Client: The target is an anti-sigma regulatory factor from Eubacteriales: MSGNFDEITINLPKKAEYLSFVRLTVSGLVSKIGFDIDTVEDIKVVVSEICSRIVSSDCDPNQYYDIKFKLYKDGFQAVFKVPHCLAQCLFEGDSGEFAKAIISSLTDEFSITCSDNCIITIGKNLGDSVNG

The starting design is a 69-residue minibinder: SPENKSAEEVLSSLIDFYEKLYRQNGGGKLTPKFRKALAIIFRSFLEKNGNSEEEIKEALREMIAYLNQ

Computed backbone of the complex, before any changes:
């Protein structure tokens, strides 16, 4: 995914009650790109799983978190900038391994890249991904 | 008994268990691609890692409990 994109950032309290707002927002944003309904649902699963883990973690004293959405003509990215301590604990244990496997299976891009902070990126390309 | 379950019966049981938890926590119906992904993932954990059905269910409960916080 490259070229022009629109960028939308939301700032949310770390509360489970706002996960439905995240899912609704993703649905509205990615439907504009032209993903089919099943792909939209899969993207919602991925984004809400990452958000639910951020919301539930005790590793980070921050009361708010950001989600940055990048909307391309041919794809979608969601970007989470998180501190090292949170990134290290987000996917711990067997449940974390399952979450990573699900995210990887439903997206075209899944990466965690660390420097001063860690950047979690998931991405989905608009294209012919149908097995045939 | 567990000894009489086929691998496909265990996989179906795990997928149904996940879907039940997912729906109870505000999720929708599993898509066909997601169901296929779950089958591949669970098969890997059962066969490659040697996890039991119950160990996988416990990990799934923990994973989805984040949605109830």
């Amino acid at each position: 995914m490259s070229g022009n994109f629109d960028e939308i950032t939301i700032n949310l309290p770390k509360k489970a009650e706002y996960l439905s707002f995240v899912r609704l927002t993703v649905s509205g944003l990615v439907s504009k790109i032209g993903f089919d309904i099943d792909t939209v649902e899969d993207i919602k699963v991925v984004v809400s799983e990452i958000c639910s883990r951020i919301v539930s973690s005790d590793c980070d004293p921050n009361q708010y978190y950001d989600i940055k959405f990048k909307l391309y003509k041919d794809g979608f990215q969601a970007v989470f900038k998180v501190p090292h301590c949170l990134a290290q604990c987000l996917f711990e244990g067997d449940s974390g391994e399952f979450a990573k496997a699900i995210i990887s299976s439903l997206t075209d891009e899944f990466s965690i890249t660390c420097s001063d902070n860690c950047i979690i990126t998931i991405g989905k390309n608009l294209g012919d991904s149908v097995n045939g | 008994s567990p000894e009489n379950k086929s691998a496909e019966e265990v996989l179906s049981s795990l997928i149904d268990f996940y879907e039940k938890l997912y729906r109870q926590n505000g999720g929708g119906k599993l898509t066909p691609k997601f169901r296929k992904a779950l089958a591949i993932i669970f098969r890997s954990f059962l066969e490659k890692n040697g996890n039991s059905e119950e160990e996988i269910k416990e990990a799934l409960r923990e994973m989805i409990a984040y949605l109830n916080q």

What does the site look like?

Consultant: It is mostly helical. The target's hydrophobic V45, F98, I102 and L106 lie among acidic residues, including D38, D42, E49 and D94. All three binder helices reach it, with binder I41, F42, F45 and M63 among those gathered around target F98. Every structure and outcome here is a model's prediction, plausible but unverified by measurement.

Client: In the first round, how do the binder replacements L14->M and F34->A affect recognition of the target?

Consultant: Predicted recognition improves greatly, and both are carried into the running best. Binder F34 lies against target V45, I102 and L106, whereas the small alanine keeps only L106. Binder position 14 has no lasting contact either way. Elsewhere, binder Y18 gains a hydrogen bond to target E49, and binder N25 to target R23. Removing the ring may let the binder settle differently, but neither replacement is tested alone.

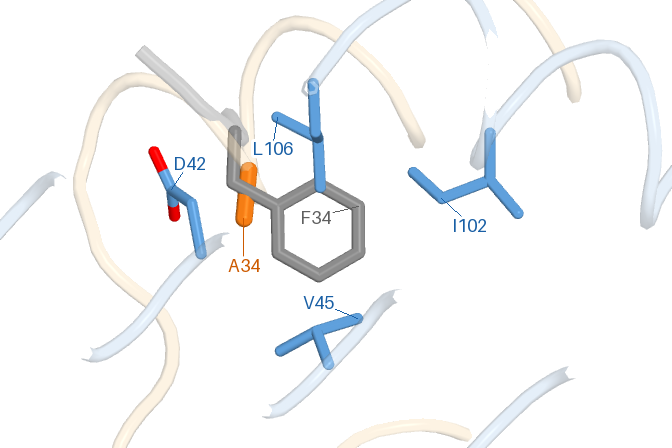
F34->A, with the old side chain gray, the new one orange, and target D42, V45, I102 and L106 blue. Throughout, dashed lines are the polar contacts of just the one model drawn; a bond that most other predictions lack is treated as absent in the text.

Client: Is the variant with S12->K, G28->R and E58->A predicted to improve on the running best?

Consultant: No, it is a large step backward, with no reliable placement on the target. None of these positions has a steady contact beforehand, so contacts don't explain it. Losing a flexible loop glycine might strain the binder.

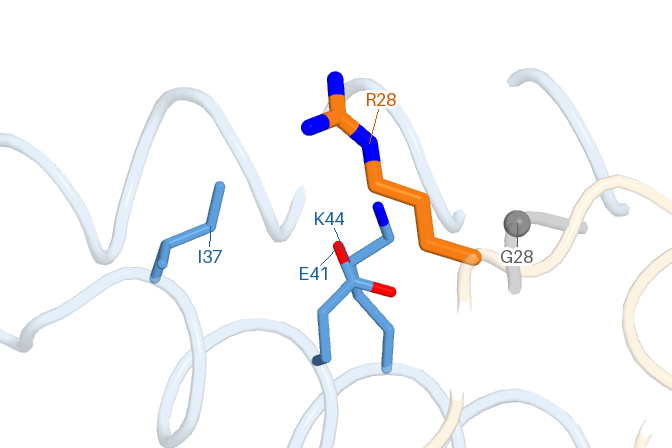
G28->R, with target I37, E41 and K44.

Client: After N25->F, F45->L and M63->I, how well does it bind?

Consultant: Probably far less well. Phenylalanine cannot make the side-chain hydrogen bonds from binder N25 to target A16 and R23. Binder L45 loses the ring's contact with target D94 and F98, while binder I63 keeps target F98 but loses S95. Both polar and packing losses may contribute.

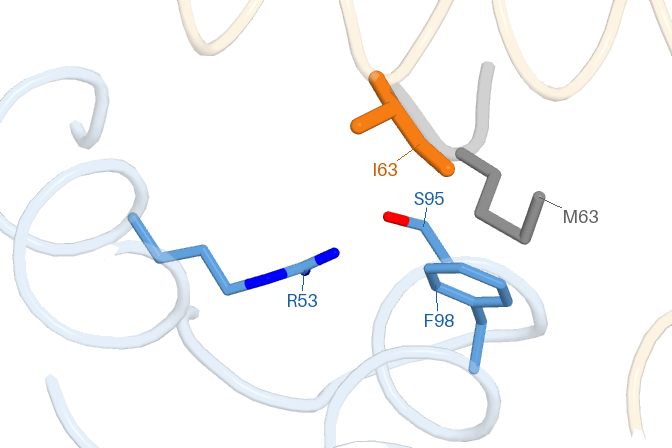
M63->I, with target R53, S95 and F98.

Client: Do G26->K, F42->L and Q69->H leave binding intact?

Consultant: No, they severely impair predicted binding, and the binder's position becomes uncertain. Beforehand, binder G26 grazes target S20 and R23, binder F42 meets target F98, and binder Q69 rests on target A16. A lysine near that arginine could be repelled, though any of the three may be responsible.

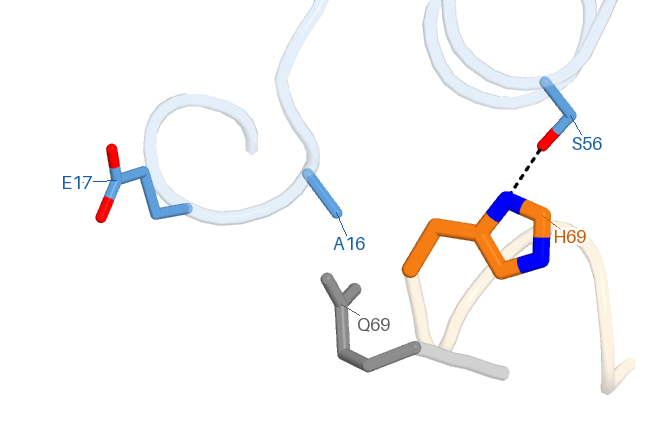
Q69->H, with target A16, E17 and S56.

Client: Would Y22->H, G27->Y and Y66->H hurt the binder's grip?

Consultant: Yes, they are expected to weaken it greatly, and no dependable complex emerges. In the running best, binder Y22 lies against target R23 and V45, and binder Y66 hydrogen-bonds to target E49 while touching S52 and R53. Histidines may be too short for those roles, and tyrosine could crowd the binder's loop at 27.

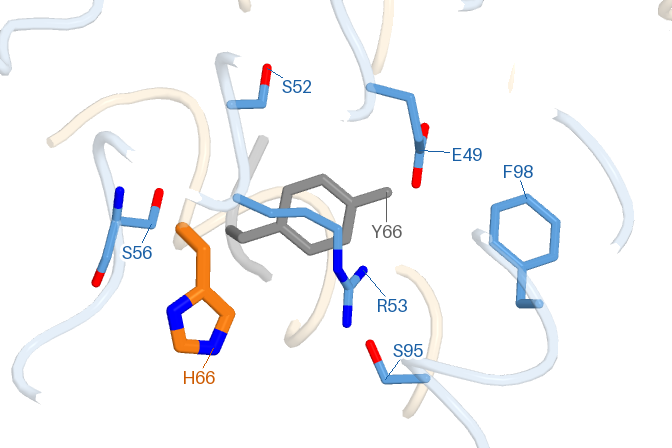
Y66->H laid onto the earlier pose, with target E49, S52, R53 and S56.

Client: What do F42->L, K57->R and Y66->R do to recognition?

Consultant: It suffers badly in the prediction. Binder L42 still reaches target F98, and binder position 57 stays out of contact. Binder R66 remains at target S56 but lacks the tyrosine's contacts with target E49, S52 and R53. Its positive charge may be unwelcome near target R53.

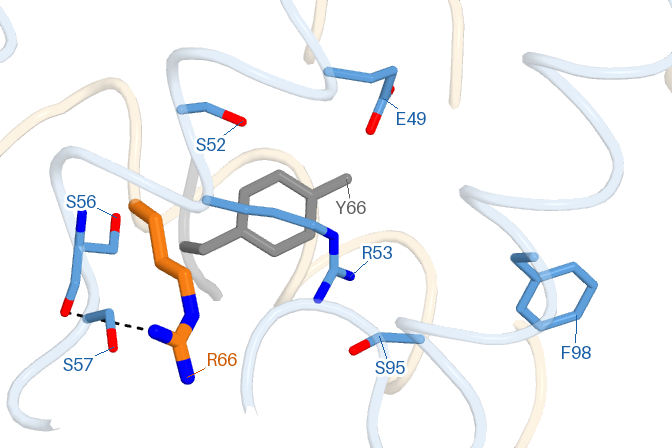
Y66->R, with target E49, S52, R53 and S56.

Client: Is F42->L with M63->L a predicted improvement on the running best?

Consultant: No, a step backward. Both leucines touch target F98, but binder position 63 loses its packing and backbone hydrogen bond with target S95. Binder Y18 also leaves target F98, and binder N25 loses its side-chain bond to target R23. Hydrophobic character alone seems insufficient when the shape changes.

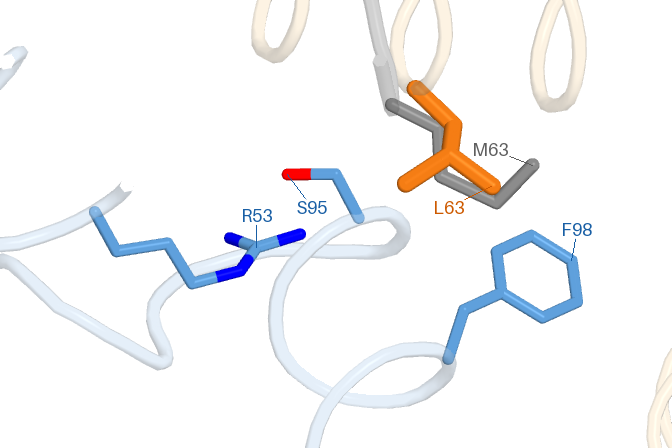
M63->L, with target R53, S95 and F98.

Client: How well does it bind after Y18->F, F45->M and K48->I?

Consultant: Probably much less well, and the model cannot place it with confidence. Phenylalanine lacks the hydroxyl with which binder Y18 bonds to target E49. Methionine removes binder F45's ring from target D94 and F98, and isoleucine removes binder K48's positive charge near target D94. Each loss could matter.

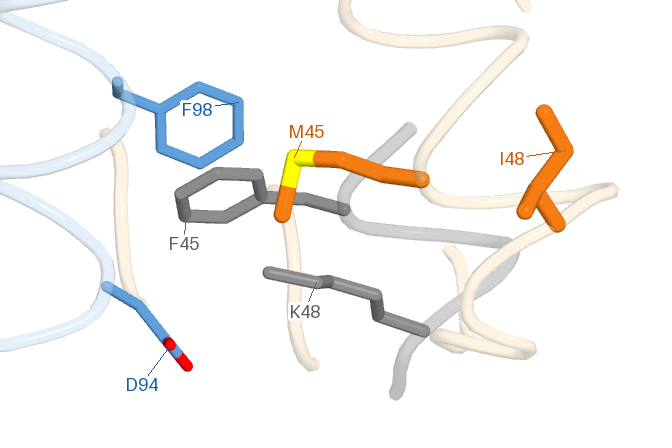
F45->M and K48->I, with target D94 and F98.

Client: Does binding stay intact with S13->A, E19->D and L60->Q?

Consultant: Yes, and it is predicted to improve greatly, so all three join the running best. Binder S13 has no steady contact, whereas the less polar A13 sits against target F98. Binder positions 19 and 60 stay out of contact. The whole pose shifts: binder M14 reaches target F98, binder F17 meets target S95, and binder K5 forms a salt bridge with target D94. Binder Y18 gives up target E49 and F98, and binder Y22 leaves target R23. The gain may come from this reseating of the first helix, but no single replacement can take the credit.

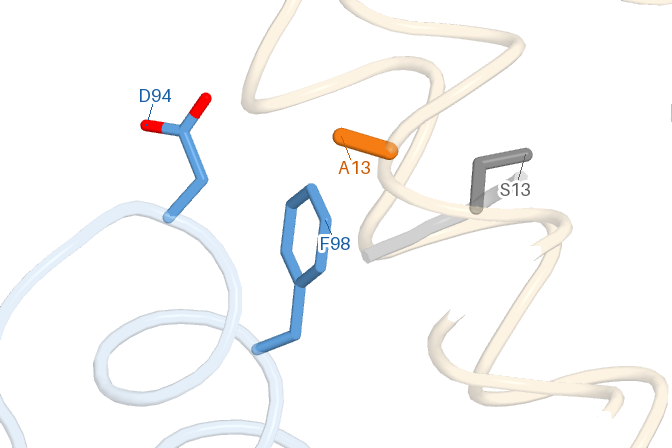
S13->A, with the earlier binder laid onto the variant's pose beside target D94 and F98.

Client: How does recognition respond to F17->S and A34->R?

Consultant: Predicted recognition suffers greatly, leaving no trustworthy pose. Binder F17 spans target S95, F98, A99 and I102, a surface that serine is too small to cover. Binder A34 touches target L106, where a long, charged arginine may fit poorly.

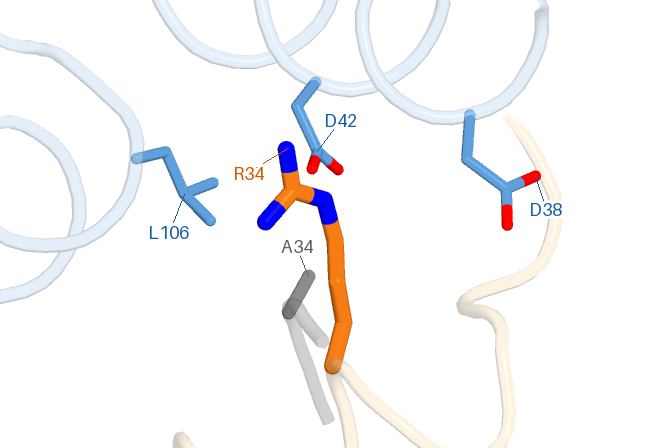
A34->R laid onto the earlier pose, with target D38, D42 and L106.

Client: Is V10->I with Y22->H expected to beat the running best?

Consultant: No, it falls far behind, with its placement unresolved. Binder V10 only brushes target F98, and binder Y22 now has no steady contact, so the interface offers little explanation. Packing within the binder might be disturbed.

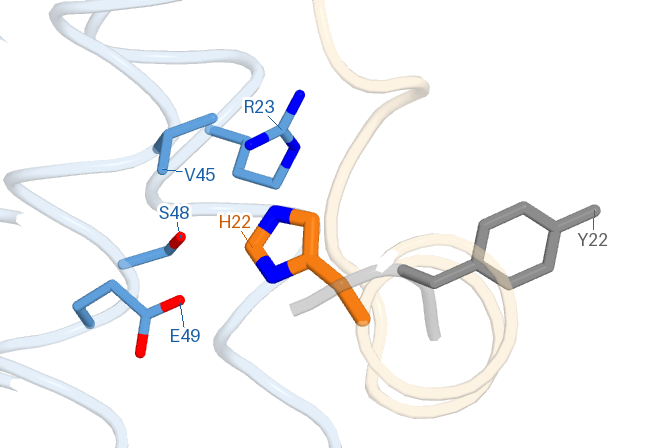
Y22->H, with target R23, V45, S48 and E49.

Client: After G28->R and L67->M, how does it bind?

Consultant: Probably far less well, with no convincing docked arrangement. Neither original residue holds the target, so contacts give no reason. Both rounds containing G28->R fare badly, which suggests that the binder's loop needs glycine, although that replacement never appears alone.

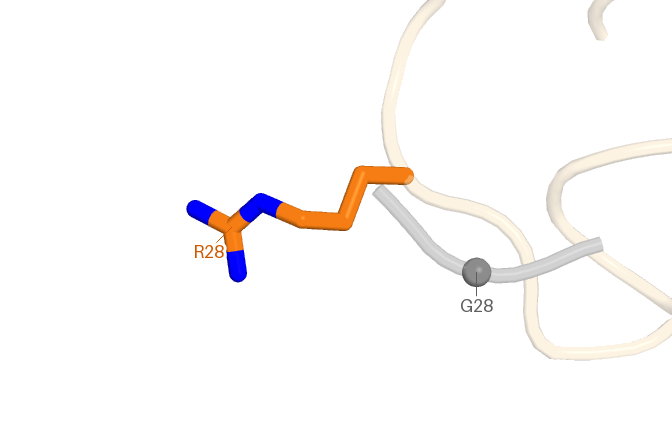
G28->R laid onto the earlier pose, with no target residue close enough to draw.

Client: Do M14->I, K20->Y and L38->Y preserve binding?

Consultant: No, modelled binding is badly impaired and the pose is uncertain. Tyrosine cannot keep binder K20's salt bridge to target E49, although it removes a like charge near target R53. Binder M14 and L38 lie against target F98 and I102 respectively, where branched isoleucine and bulky tyrosine may not fit.

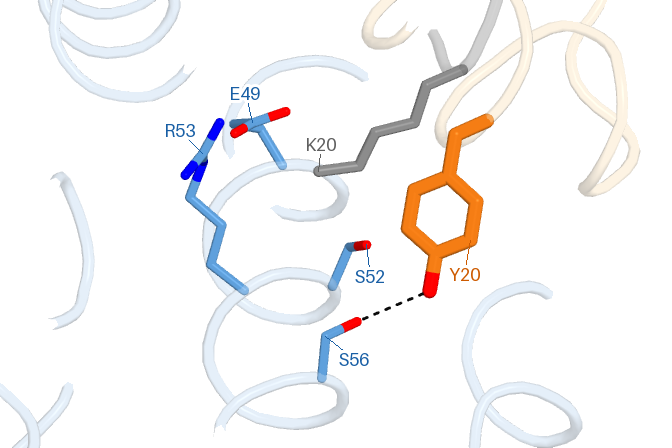
K20->Y, with target E49, S52, R53 and S56.

Client: Would K33->N and F45->L hurt its grip?

Consultant: Yes, they weaken predicted binding. Asparagine removes binder K33's like charge near target K124, but only skims target D42 and L106, where lysine rests firmly on L106. Binder L45 keeps target F98 and loses D94, and binder Q24 loses its hydrogen bonds to target R23 and S52. These losses seem to outweigh any relief from repulsion.

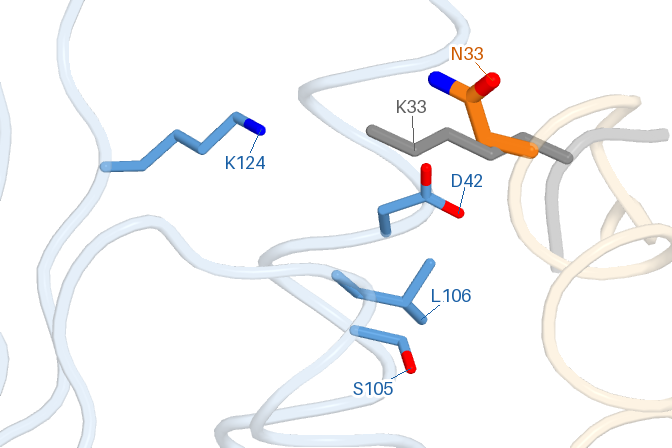
K33->N, with target D42, S105, L106 and K124.

Client: What is the effect of T31->K and K33->Y on recognition?

Consultant: It is predicted to suffer greatly, and no reliable pose appears. Binder T31 nestles against target D38 and D42, hydrogen-bonding to D42. Lysine complements those acids in charge, but may be too long to copy that geometry. The ring at binder position 33 could also crowd target L106.

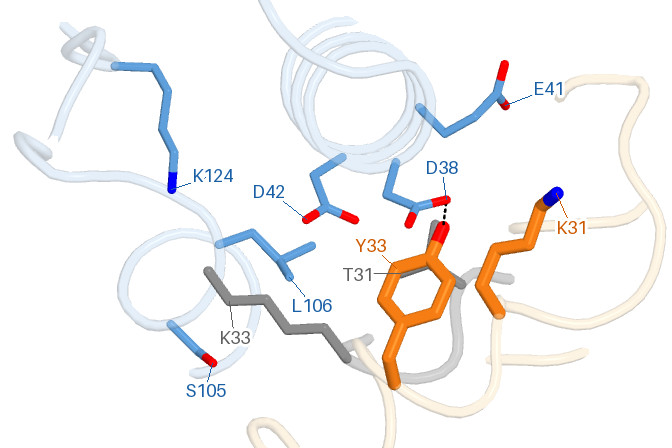
T31->K and K33->Y, with target D38, D42, L106 and K124.

Client: Are Q24->N, A34->L and F45->I predicted to improve on the running best?

Consultant: No, they are a large step backward. Binder N24 keeps the hydrogen bonds to target R23 and S52 and adds a backbone bond to S48. Binder L34 adds target I102 to L106, while binder I45 keeps target F98 but loses D94. These contacts don't explain so large a drop, and added contacts need not mean a better fit.

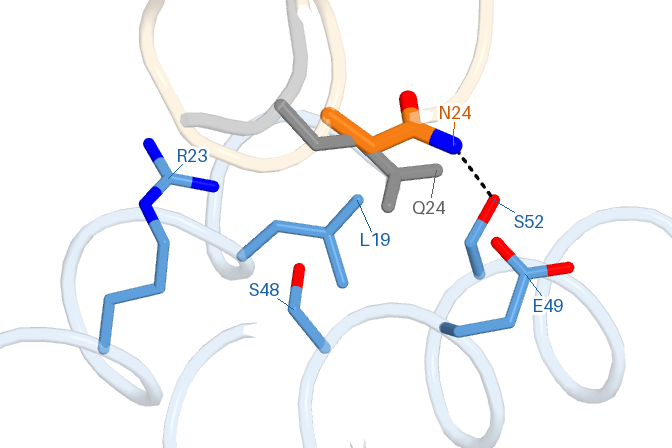
Q24->N, with target R23, S48 and S52.

Client: How well does it bind with S12->K and M14->L?

Consultant: Probably less well. Binder position 12 stays off the target, and leucine at 14 touches target F98 as methionine does. Binder L21 even gains target V45, so contacts don't account for the decline. Flexible methionine may fit better, but the lysine could equally be the cause.

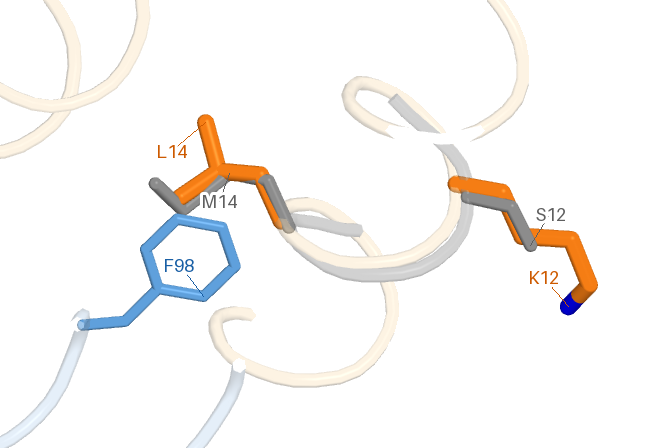
S12->K and M14->L, with target F98.

Client: Do N25->R, A37->L and F45->D leave binding intact?

Consultant: No, predicted binding drops sharply, without a credible placement. Aspartate swaps binder F45's ring for a negative charge beside target D94 and F98, which probably suits neither. Binder N25 lightly touches target R23, E41 and V45, and binder A37 grazes target I102 and S105, so larger residues may lack room.

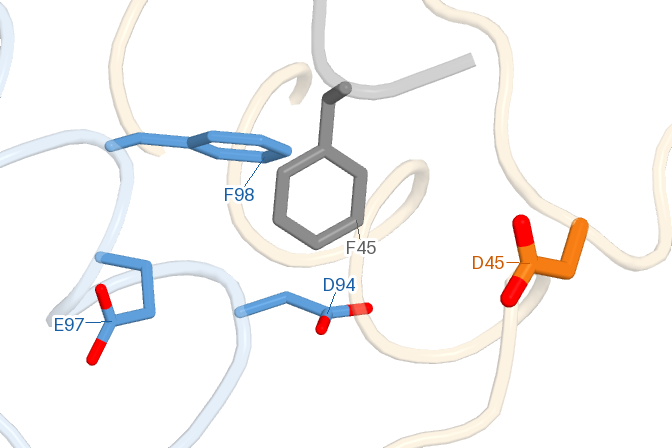
F45->D laid onto the earlier pose, with target D94, E97 and F98.

Client: Would A37->L and I41->W hurt the grip on the target?

Consultant: Yes, the expected grip is far weaker, and the model settles on no clear pose. Binder I41 fits against target A101 and I102, with binder A37 one helical turn away. Enlarging both probably holds the binder's helix away from the target's.

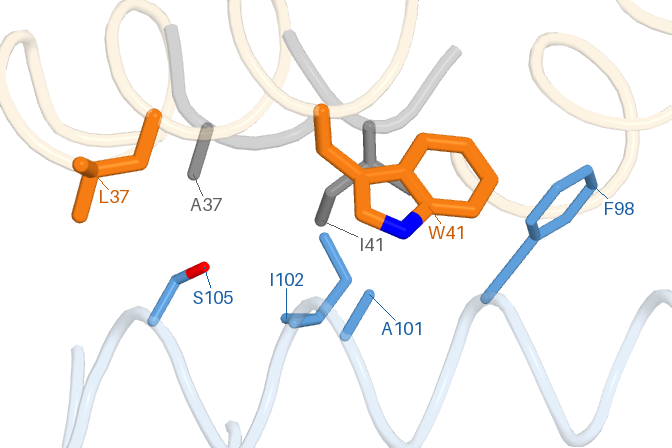
A37->L and I41->W, with target F98, A101, I102 and S105.

Client: Which design is best overall?

Consultant: The one from round nine, carrying S13->A, L14->M, E19->D, F34->A and L60->Q. It is predicted to be far better than the start, and its interface is modelled with confidence.

Its sequence is: SPENKSAEEVLSAMIDFYDKLYRQNGGGKLTPKARKALAIIFRSFLEKNGNSEEEIKEAQREMIAYLNQ

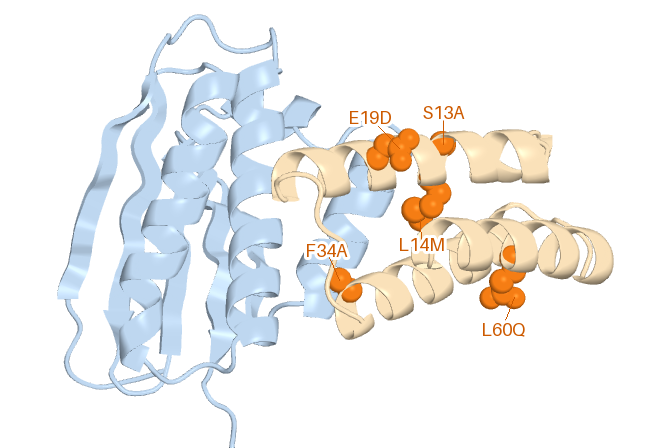
The whole final complex, with the target pale blue, the binder pale orange, and side chains that differ from the start as orange spheres.

Client: So what does this target want from a binder?

Consultant: The predictions favor a closely fitted hydrophobic face. Binder A13, M14, F17 and F45 surround target F98, binder F17, L38 and I41 cover target I102, and binder K33 and the small A34 meet target L106. Around that core they favor polar partners: binder lysines at 5 and 20 for target D94 and E49, binder T31 for target D42, and binder Q24 for target R23 and S52.

They disfavor variants that remove the binder's rings at 17 or 45, add bulk at 34, 37, 38 or 41, put an acid beside target D94, or replace the binder's loop glycines. Because the replacements come in groups, each of these preferences remains an inference.